# An antibody Fv against a bacterial DUF6883 domain

A glutamate ends the chain of this target, a bacterial DUF6883 domain-containing protein. It follows a tyrosine and another glutamate in a short acidic tail, which forms the binding site together with several strands and part of a helix.

Target sequence: MKLPNPDNTVVERDKLVSYLLNAAHPDNGGKARFFQGLGFQRDRWETLATALRKLAREAAVMQSLESPHGQKYVIVGEIESPSGRVAMVQTIWIVERGADMPRLVTAYPYEE

Starting antibody Fv: VH: QVQLQQSDAELVKPGASVKISCKASGYTSNNFVIHWVKQKPEQGLEWIGYIIVVNGTAKYNEKFKGKATLTADKSSSTAYMQLNSLTSEDSAVYFCKMLPKGYWGQGTTLTVSS VL: DIVMTQSQKFMSTSLGNRVSVTCKASQNVVSSVAWFQQKPGQSPKTLIYSASKRHSGVPDRFTGSGSGTDFTLTINNVQSEDLAEYFCQQSMVRPRTFGGGTKLEIK

Predicted complex (target, then binder):
């Protein structure tokens, strides 16, 4: 099963700049240090967005879940960093009620 | 409780192939990843690759491309590793490990008699 | 590939002591390090993940620390059942790589 509308995913600038690449964010949980350790930079957030969209387009859905705000999808797979490092990540996407394009909710390392 | 059960020990001749199984039980879904690890006496642990059971996506350590082939049967929650063109260097204990939660199988001993 | 080095292959200690097993990564792995215990004749068991988080059911006397390239597994109040080999692993990038292992002996 693939993500619905996989060529039209949305990765919001603020999700990356204010959260996933912001080590100071209180709910970050180490995600920023992980992505920055791979070589992704806050001032070049589009590089991480491109890698996450590529993953969402190419990988199969691991799990789908209904939620009050829409259908959620878990995609696990690899991203390639600007330095050529290949890391396994878990990503969460949502198609909100009344929308047709998946939007990134979060991403983090796929570990134990 | 979650349990990974691997197939029995194998004794095989050089040049043969073997298929080792790893069956997950006690887990409520097929939303897991199986990693395979090789352990030779006195040589520690080597990571072989992983397979995402629900969709069959597999990735390998370059060292094991051509040696190992990972497959899965999601209906039985079983992962498989086939090892080809066996030599004495392939004699080892092979473990599967599930993510999430980090459960390990009991190991499968492969002996390649030369 | 990222090389994980456990510089001590063997360590000896006495019951009740504190021991530290070290692991050095050849490149920055942030906190993507796990520690495994393997008792003689058994499969490995996960002790620590994400450098410092204890796996379910692991006693409090096992602690992990470090980030970047230098990581430590500390065993406080060593017990007889802690006789095992201990391995680190980085999981940040493919291929995942293990340290060479440290065998703990108890006098």
């Amino acid at each position: 099963m693939k993500l619905p509308n996989p060529d039209n995913t949305v990765v919001e600038r603020d999700k990356l700049v204010s959260y996933l690449l912001n080590a100071a964010h209180p709910d970050n949980g180490g995600k920023a240090r992980f992505f920055q350790g791979l070589g992704f930079q806050r001032d070049r957030w589009e590089t991480l967005a491109t890698a996450l969209r590529k993953l969402a387009r190419e990988a199969a859905v691991m799990q789908s879940l209904e939620s009050p705000h829409g259908q959620k999808y878990v995609i696990v797979g690899e991203i390639e960093s600007p330095s050529g490092r290949v890391a396994m990540v878990q990503t969460i996407w949502i198609v909100e009620r009344g929308a047709d394009m998946p939007r990134l909710v979060t991403a983090y390392p796929y570990e134990e | 409780q979650v349990q990974l059960q691997q197939s029995d020990a194998e004794l095989v001749k050089p040049g043969a192939s073997v298929k080792i199984s790893c069956k997950a039980s006690g887990y409520t879904s097929n939303n897991f990843v199986i990693h395979w690890v090789k352990q030779k006496p006195e040589q520690g642990l080597e990571w072989i690759g992983y397979i995402i059971v629900v969709n069959g996506t597999a990735k390998y350590n370059e060292k094991f491309k051509g040696k190992a082939t990972l497959t899965a049967d999601k209906s039985s929650s079983t992962a498989y590793m086939q090892l080809n063109s066996l030599t004495s260097e392939d004699s080892a204990v092979y473990f599967c490990k599930m993510l999430p939660k980090g459960y390990w199988g009991q190991g499968t001993t492969l002996t390649v008699s030369s | 590939d990222i090389v994980m080095t456990q510089s001590q292959k063997f360590m000896s200690t006495s019951l009740g002591n504190r021991v530290s097993v070290t692991c050095k990564a050849s490149q920055n792995v942030v906190s993507s390090v796990a520690w495994f215990q393997q008792k003689p004749g058994q499969s490995p068991k996960t002790l620590i993940y994400s450098a410092s988080k204890r796996h379910s059911g692991v006693p409090d006397r096992f602690t992990g620390s470090g980030s970047g390239t230098d990581f430590t597994l500390t065993i406080n109040n060593v017990q007889s059942e802690d006789l095992a080999e201990y391995f680190c692993q980085q999981s940040m990038v493919r291929p995942r790589t293990f340290g060479g292992g440290t065998k703990l002996e108890i006098k």

Residues are numbered sequentially along each chain. All structures and changes in binding came from a model's assessment of each variant's interface, and none was measured. Each variant was compared with the parent sequence, the best design up to that point.

## The heavy chain and the strand surface

The first replacement, heavy-chain Val33Thr, altered a CDR-H1 residue that rested against target Met88 and Tyr110. The predicted association seemed to hold, and the parent sequence was kept. Threonine hydrogen-bonded to Tyr110 but left Met88, and light-chain Arg96 lost its salt bridge to target Glu112. Gains and losses may have cancelled.

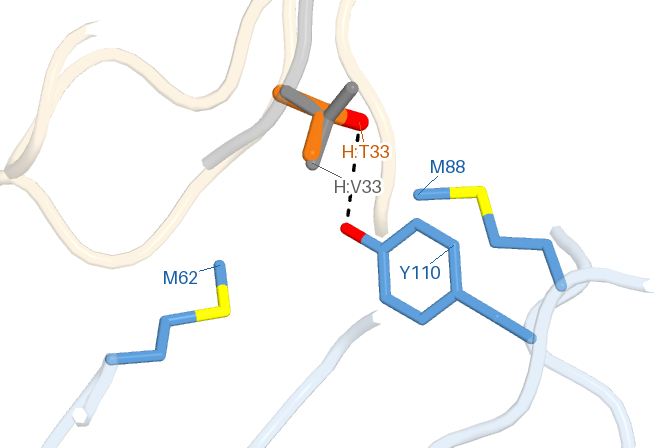
Heavy-chain Val33Thr beside target Met62, Met88 and Tyr110, with the old side chain in gray, the new one in orange and target residues in blue. Throughout, dashed lines are the polar contacts of just the one model drawn; the discussion ignores those that don't recur across predictions.

In CDR-H2, heavy-chain Ile52Asn replaced a side chain lying on target Val76 and Met88. Computed binding came out far weaker than for the parent sequence. No reliable pose emerged, but a polar amide probably suited this nonpolar patch poorly.

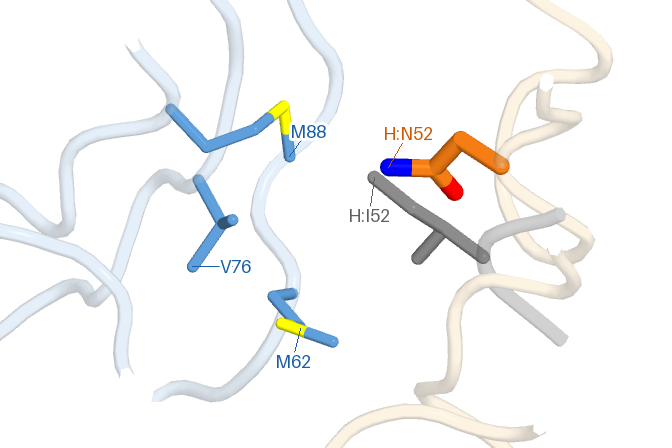
Heavy-chain Ile52Asn with target Met62, Val76 and Met88.

Heavy-chain Tyr50Arg exchanged a CDR-H2 tyrosine that hydrogen-bonded to target Glu78 and leaned on Met88. The result was a large loss in predicted binding, and the complex could not be placed with confidence. Although arginine can pair with glutamate, its charge apparently could not substitute for the fit of the ring.

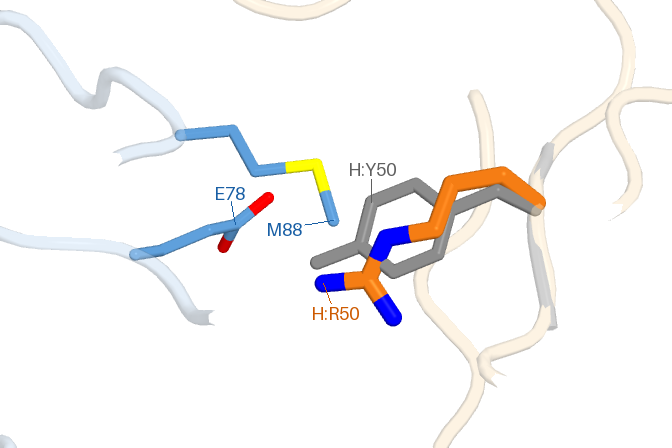
Heavy-chain Tyr50Arg, superimposed on the parent pose, with target Glu78 and Met88.

## Around the acidic tail and Glu78

Heavy-chain Gly102Asn/light-chain Tyr49Phe changed two neighbours of target Glu112: a CDR-H3 glycine that grazed it and a framework tyrosine that pressed against it. The modelled association seemed to deteriorate. Both new residues kept those contacts, which left the decline unexplained.

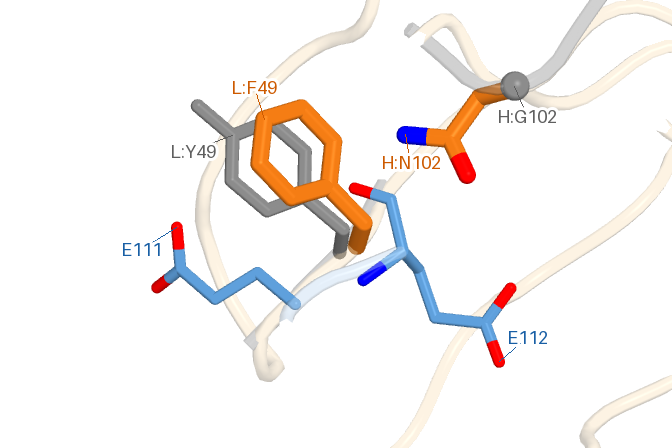
Heavy-chain Gly102Asn/light-chain Tyr49Phe near target Glu111 and Glu112.

Heavy-chain Leu99Trp/light-chain Ser32Ile also involved the tail. The CDR-H3 leucine had lain against target Tyr110 and Glu112, with a backbone hydrogen bond to Tyr110, while the CDR-L1 serine had hydrogen-bonded to target Glu111. Predicted binding came out weaker. Tryptophan reached target Met62, Val76 and Gln90 as well as the tail, and isoleucine met target Phe34 and Pro109, but heavy-chain Val33 lost its packing. The indole may have crowded this neighbour, though neither replacement was tested alone.

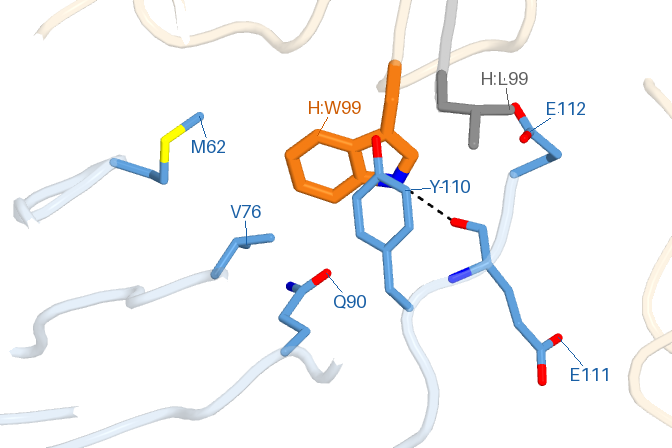
Heavy-chain Leu99Trp among target Met62, Val76, Gln90 and Tyr110 to Glu112.

Heavy-chain Gly102Glu/light-chain Arg94Val changed the glycine near target Glu112 along with a CDR-L3 arginine, which formed a salt bridge to target Glu78 and a backbone hydrogen bond with Val86. The computed result was a large loss, with no dependable pose. Removing the salt bridge, adding an acid beside the acidic tail, or both could have been responsible.

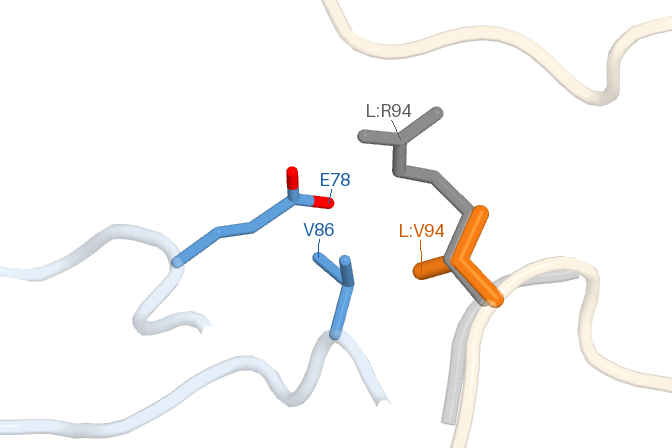
Light-chain Arg94Val, overlaid on the parent pose, with target Glu78 and Val86.

## Side-chain shape over Met62 and Met88

Heavy-chain Val33Ile added one carbon to the valine touching target Met88 and Tyr110. The association appeared unchanged in the prediction, so the parent sequence stayed. Isoleucine touched the same two residues, while heavy-chain Leu99 lost its hydrogen bond to Tyr110. The extra bulk seemed tolerated without benefit.

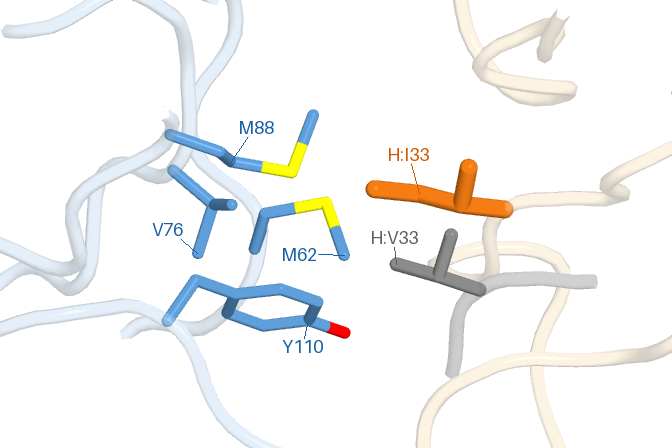
Heavy-chain Val33Ile with target Met62, Val76, Met88 and Tyr110.

Heavy-chain Val54Leu lengthened a CDR-H2 residue seated on target Met62. Modelled binding came out weaker than for the parent sequence. Leucine only brushed target Ala60, Val61 and Met62, suggesting that the compact, beta-branched valine fitted this surface more closely.

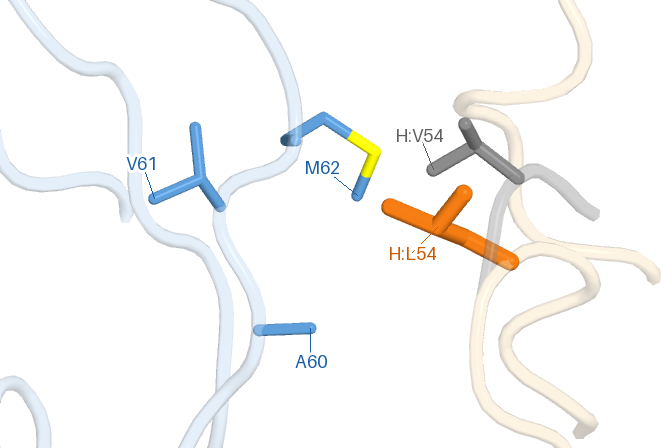
Heavy-chain Val54Leu beside target Ala60, Val61 and Met62.

Heavy-chain Tyr50Pro/light-chain Val29Ile replaced the tyrosine on target Glu78 and Met88 and a CDR-L1 valine with no lasting target contact. The prediction was a large loss of binding, and the pose was uncertain. As with arginine at heavy-chain position 50, the missing phenol ring was a likely cause, although backbone strain from proline or the light-chain change could have contributed.

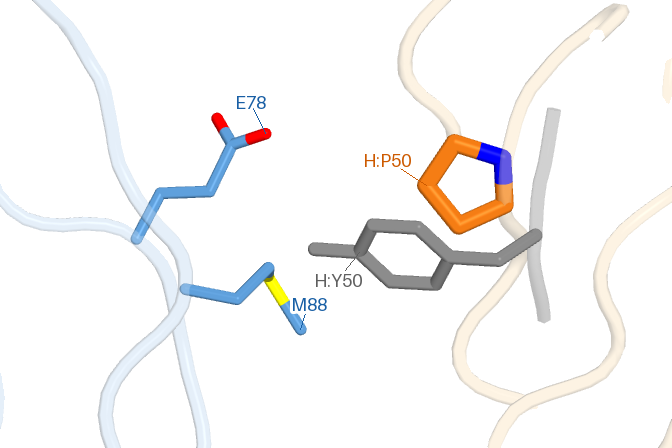
Heavy-chain Tyr50Pro with target Glu78 and Met88.

## The light chain between helix and tail

Light-chain Ser32Leu/Tyr49Met replaced the serine bonded to target Glu111 and the tyrosine against Glu112. The predicted association seemed to improve, and this variant became the parent sequence. Leucine nestled against target Phe34, Pro109 and Glu111, methionine kept the Glu112 contact, and a hydrogen bond to target Arg85 passed from light-chain Asn28 to Gln27. Covering Phe34 and Pro109 may have helped. However, isoleucine had reached both in a variant that fared worse, and the share due to methionine was unknown.

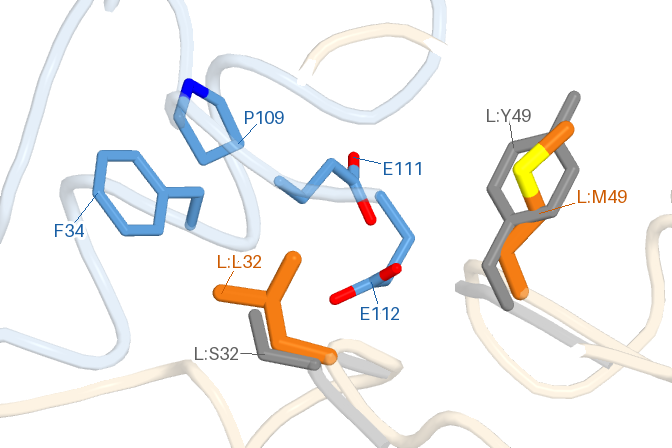
Light-chain Ser32Leu/Tyr49Met with target Phe34, Pro109, Glu111 and Glu112.

Light-chain Val93Arg changed a CDR-L3 residue that lay against target Arg85 and Val86. Computed binding came out far weaker than for the new parent sequence. The model found no trustworthy arrangement, perhaps because a long cation was crowded or repelled beside Arg85.

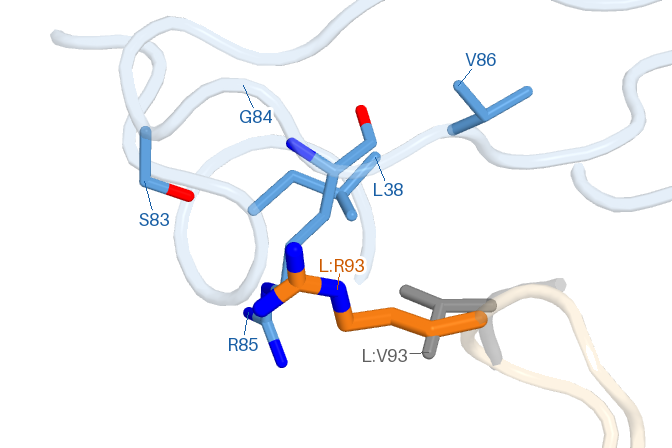
Light-chain Val93Arg, placed on the parent pose, near target Leu38, Arg85 and Val86.

Light-chain Leu32Arg replaced the leucine touching target Phe34, Pro109 and Glu111. The result was a gain in predicted binding, and arginine was carried forward. It retained the Phe34 and Pro109 contacts, hydrogen-bonded to the backbone of target Tyr110 and formed a salt bridge with Glu112. That glutamate left light-chain Met49 and gained hydrogen bonds to heavy-chain Lys97 and light-chain Ser50. Arginine probably suited both aspects of the site, offering a hydrocarbon stem to the rings and a charged tip to the tail.

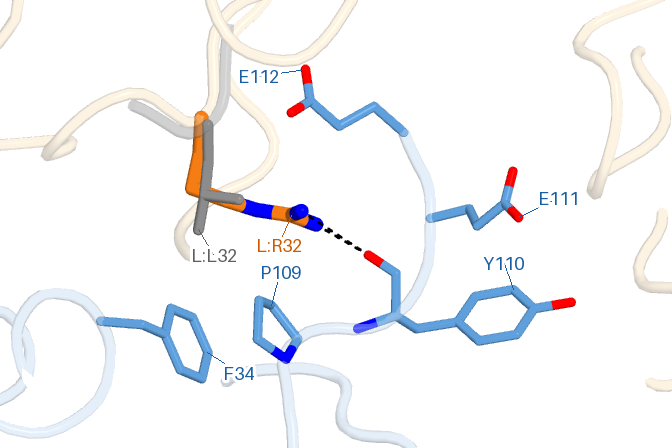
Light-chain Leu32Arg with target Phe34 and Pro109 to Glu112.

Heavy-chain Asn55Asp/light-chain Met92Ala altered a CDR-H2 contact with target Ala60 and a CDR-L3 methionine spanning Phe34, Gly37 and Leu38 of the target helix. The modelled association seemed to deteriorate sharply. Aspartate stayed on Ala60 and bonded to its backbone, whereas alanine scarcely reached the helix. Lost helix packing was the likelier cause, though the two effects were not separated.

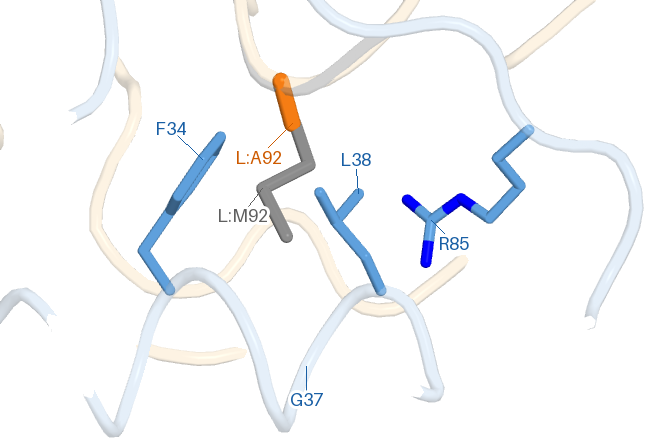
Light-chain Met92Ala with target Phe34, Gly37, Leu38 and Arg85.

Light-chain Arg96Phe replaced a CDR-L3 arginine that, in this parent sequence, hydrogen-bonded to the backbone of target Glu111. Predicted binding came out far weaker. Phenylalanine made no persistent target contact, presumably because it offered the tail neither a hydrogen-bond donor nor a positive charge.

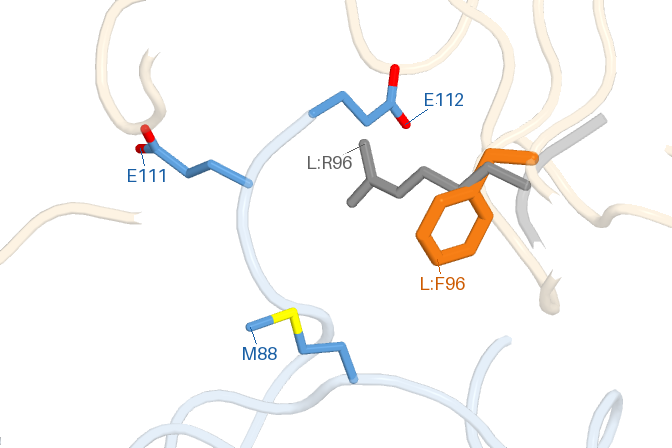
Light-chain Arg96Phe near target Met88, Glu111 and Glu112.

Heavy-chain Leu99Ile/light-chain Arg32Asn changed the leucine on target Tyr110 and Glu112 and the arginine linking target Phe34 to the tail. The computed result was a large loss relative to the parent sequence. Isoleucine preserved the leucine's contacts, but asparagine only skimmed target Phe34 and Pro109, and Glu112 lost the salt bridge and neighbouring hydrogen bonds. This pointed to the loss of arginine, without excluding a cost from isoleucine.

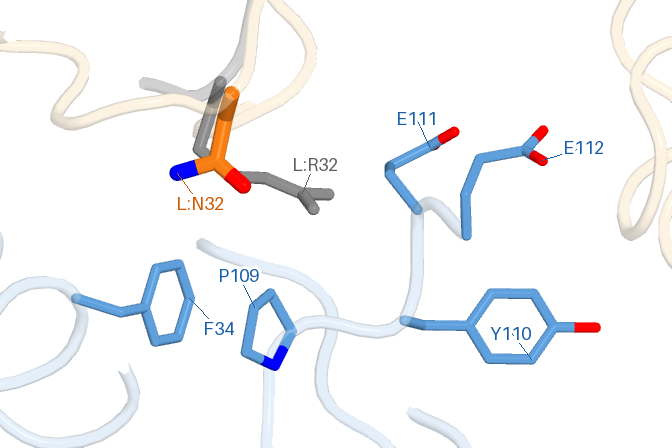
Light-chain Arg32Asn with target Phe34 and Pro109 to Glu112.

## The interface as a whole

The best design carried light-chain Ser32Arg/Tyr49Met and an unchanged heavy chain. Its interface was modelled with confidence, and its predicted binding was far better than that of the starting Fv.

Final sequence: VH: QVQLQQSDAELVKPGASVKISCKASGYTSNNFVIHWVKQKPEQGLEWIGYIIVVNGTAKYNEKFKGKATLTADKSSSTAYMQLNSLTSEDSAVYFCKMLPKGYWGQGTTLTVSS VL: DIVMTQSQKFMSTSLGNRVSVTCKASQNVVSRVAWFQQKPGQSPKTLIMSASKRHSGVPDRFTGSGSGTDFTLTINNVQSEDLAEYFCQQSMVRPRTFGGGTKLEIK

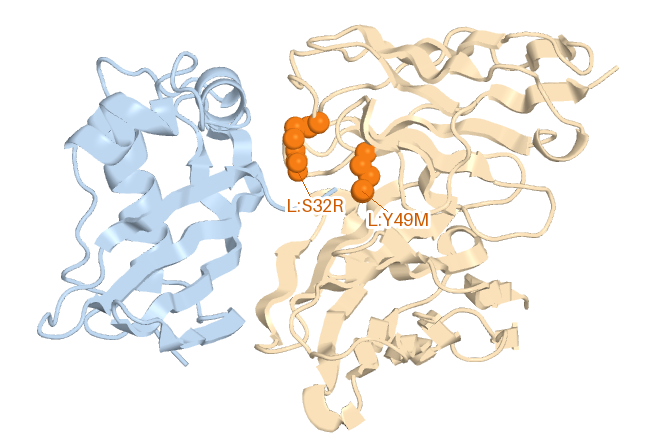
The whole final complex, with the target in pale blue, the binder in pale orange and the side chains that differ from the start as orange spheres.

The predictions favored positive charge and hydrogen-bond donors facing the target's acids. The clearest cases were the arginines at light-chain positions 32 and 96 beside the tail. Light-chain Arg94 at target Glu78 and the long, nonpolar light-chain Met92 on the helix also appeared valuable, on evidence from paired replacements. Light-chain Met49 was retained without any demonstrated benefit of its own.

Over the target's strands, the predictions favored aromatic Tyr50 and beta-branched, nonpolar Ile52 and Val54 in the heavy chain, while heavy-chain position 33 accepted valine, threonine or isoleucine. They disfavored a polar amide on the nonpolar patch, a longer side chain at heavy-chain position 54, and arginine at light-chain position 93 beside target Arg85. Above all, they favored keeping these close nonpolar fits while supplying the acidic tail with charged partners long enough to reach it.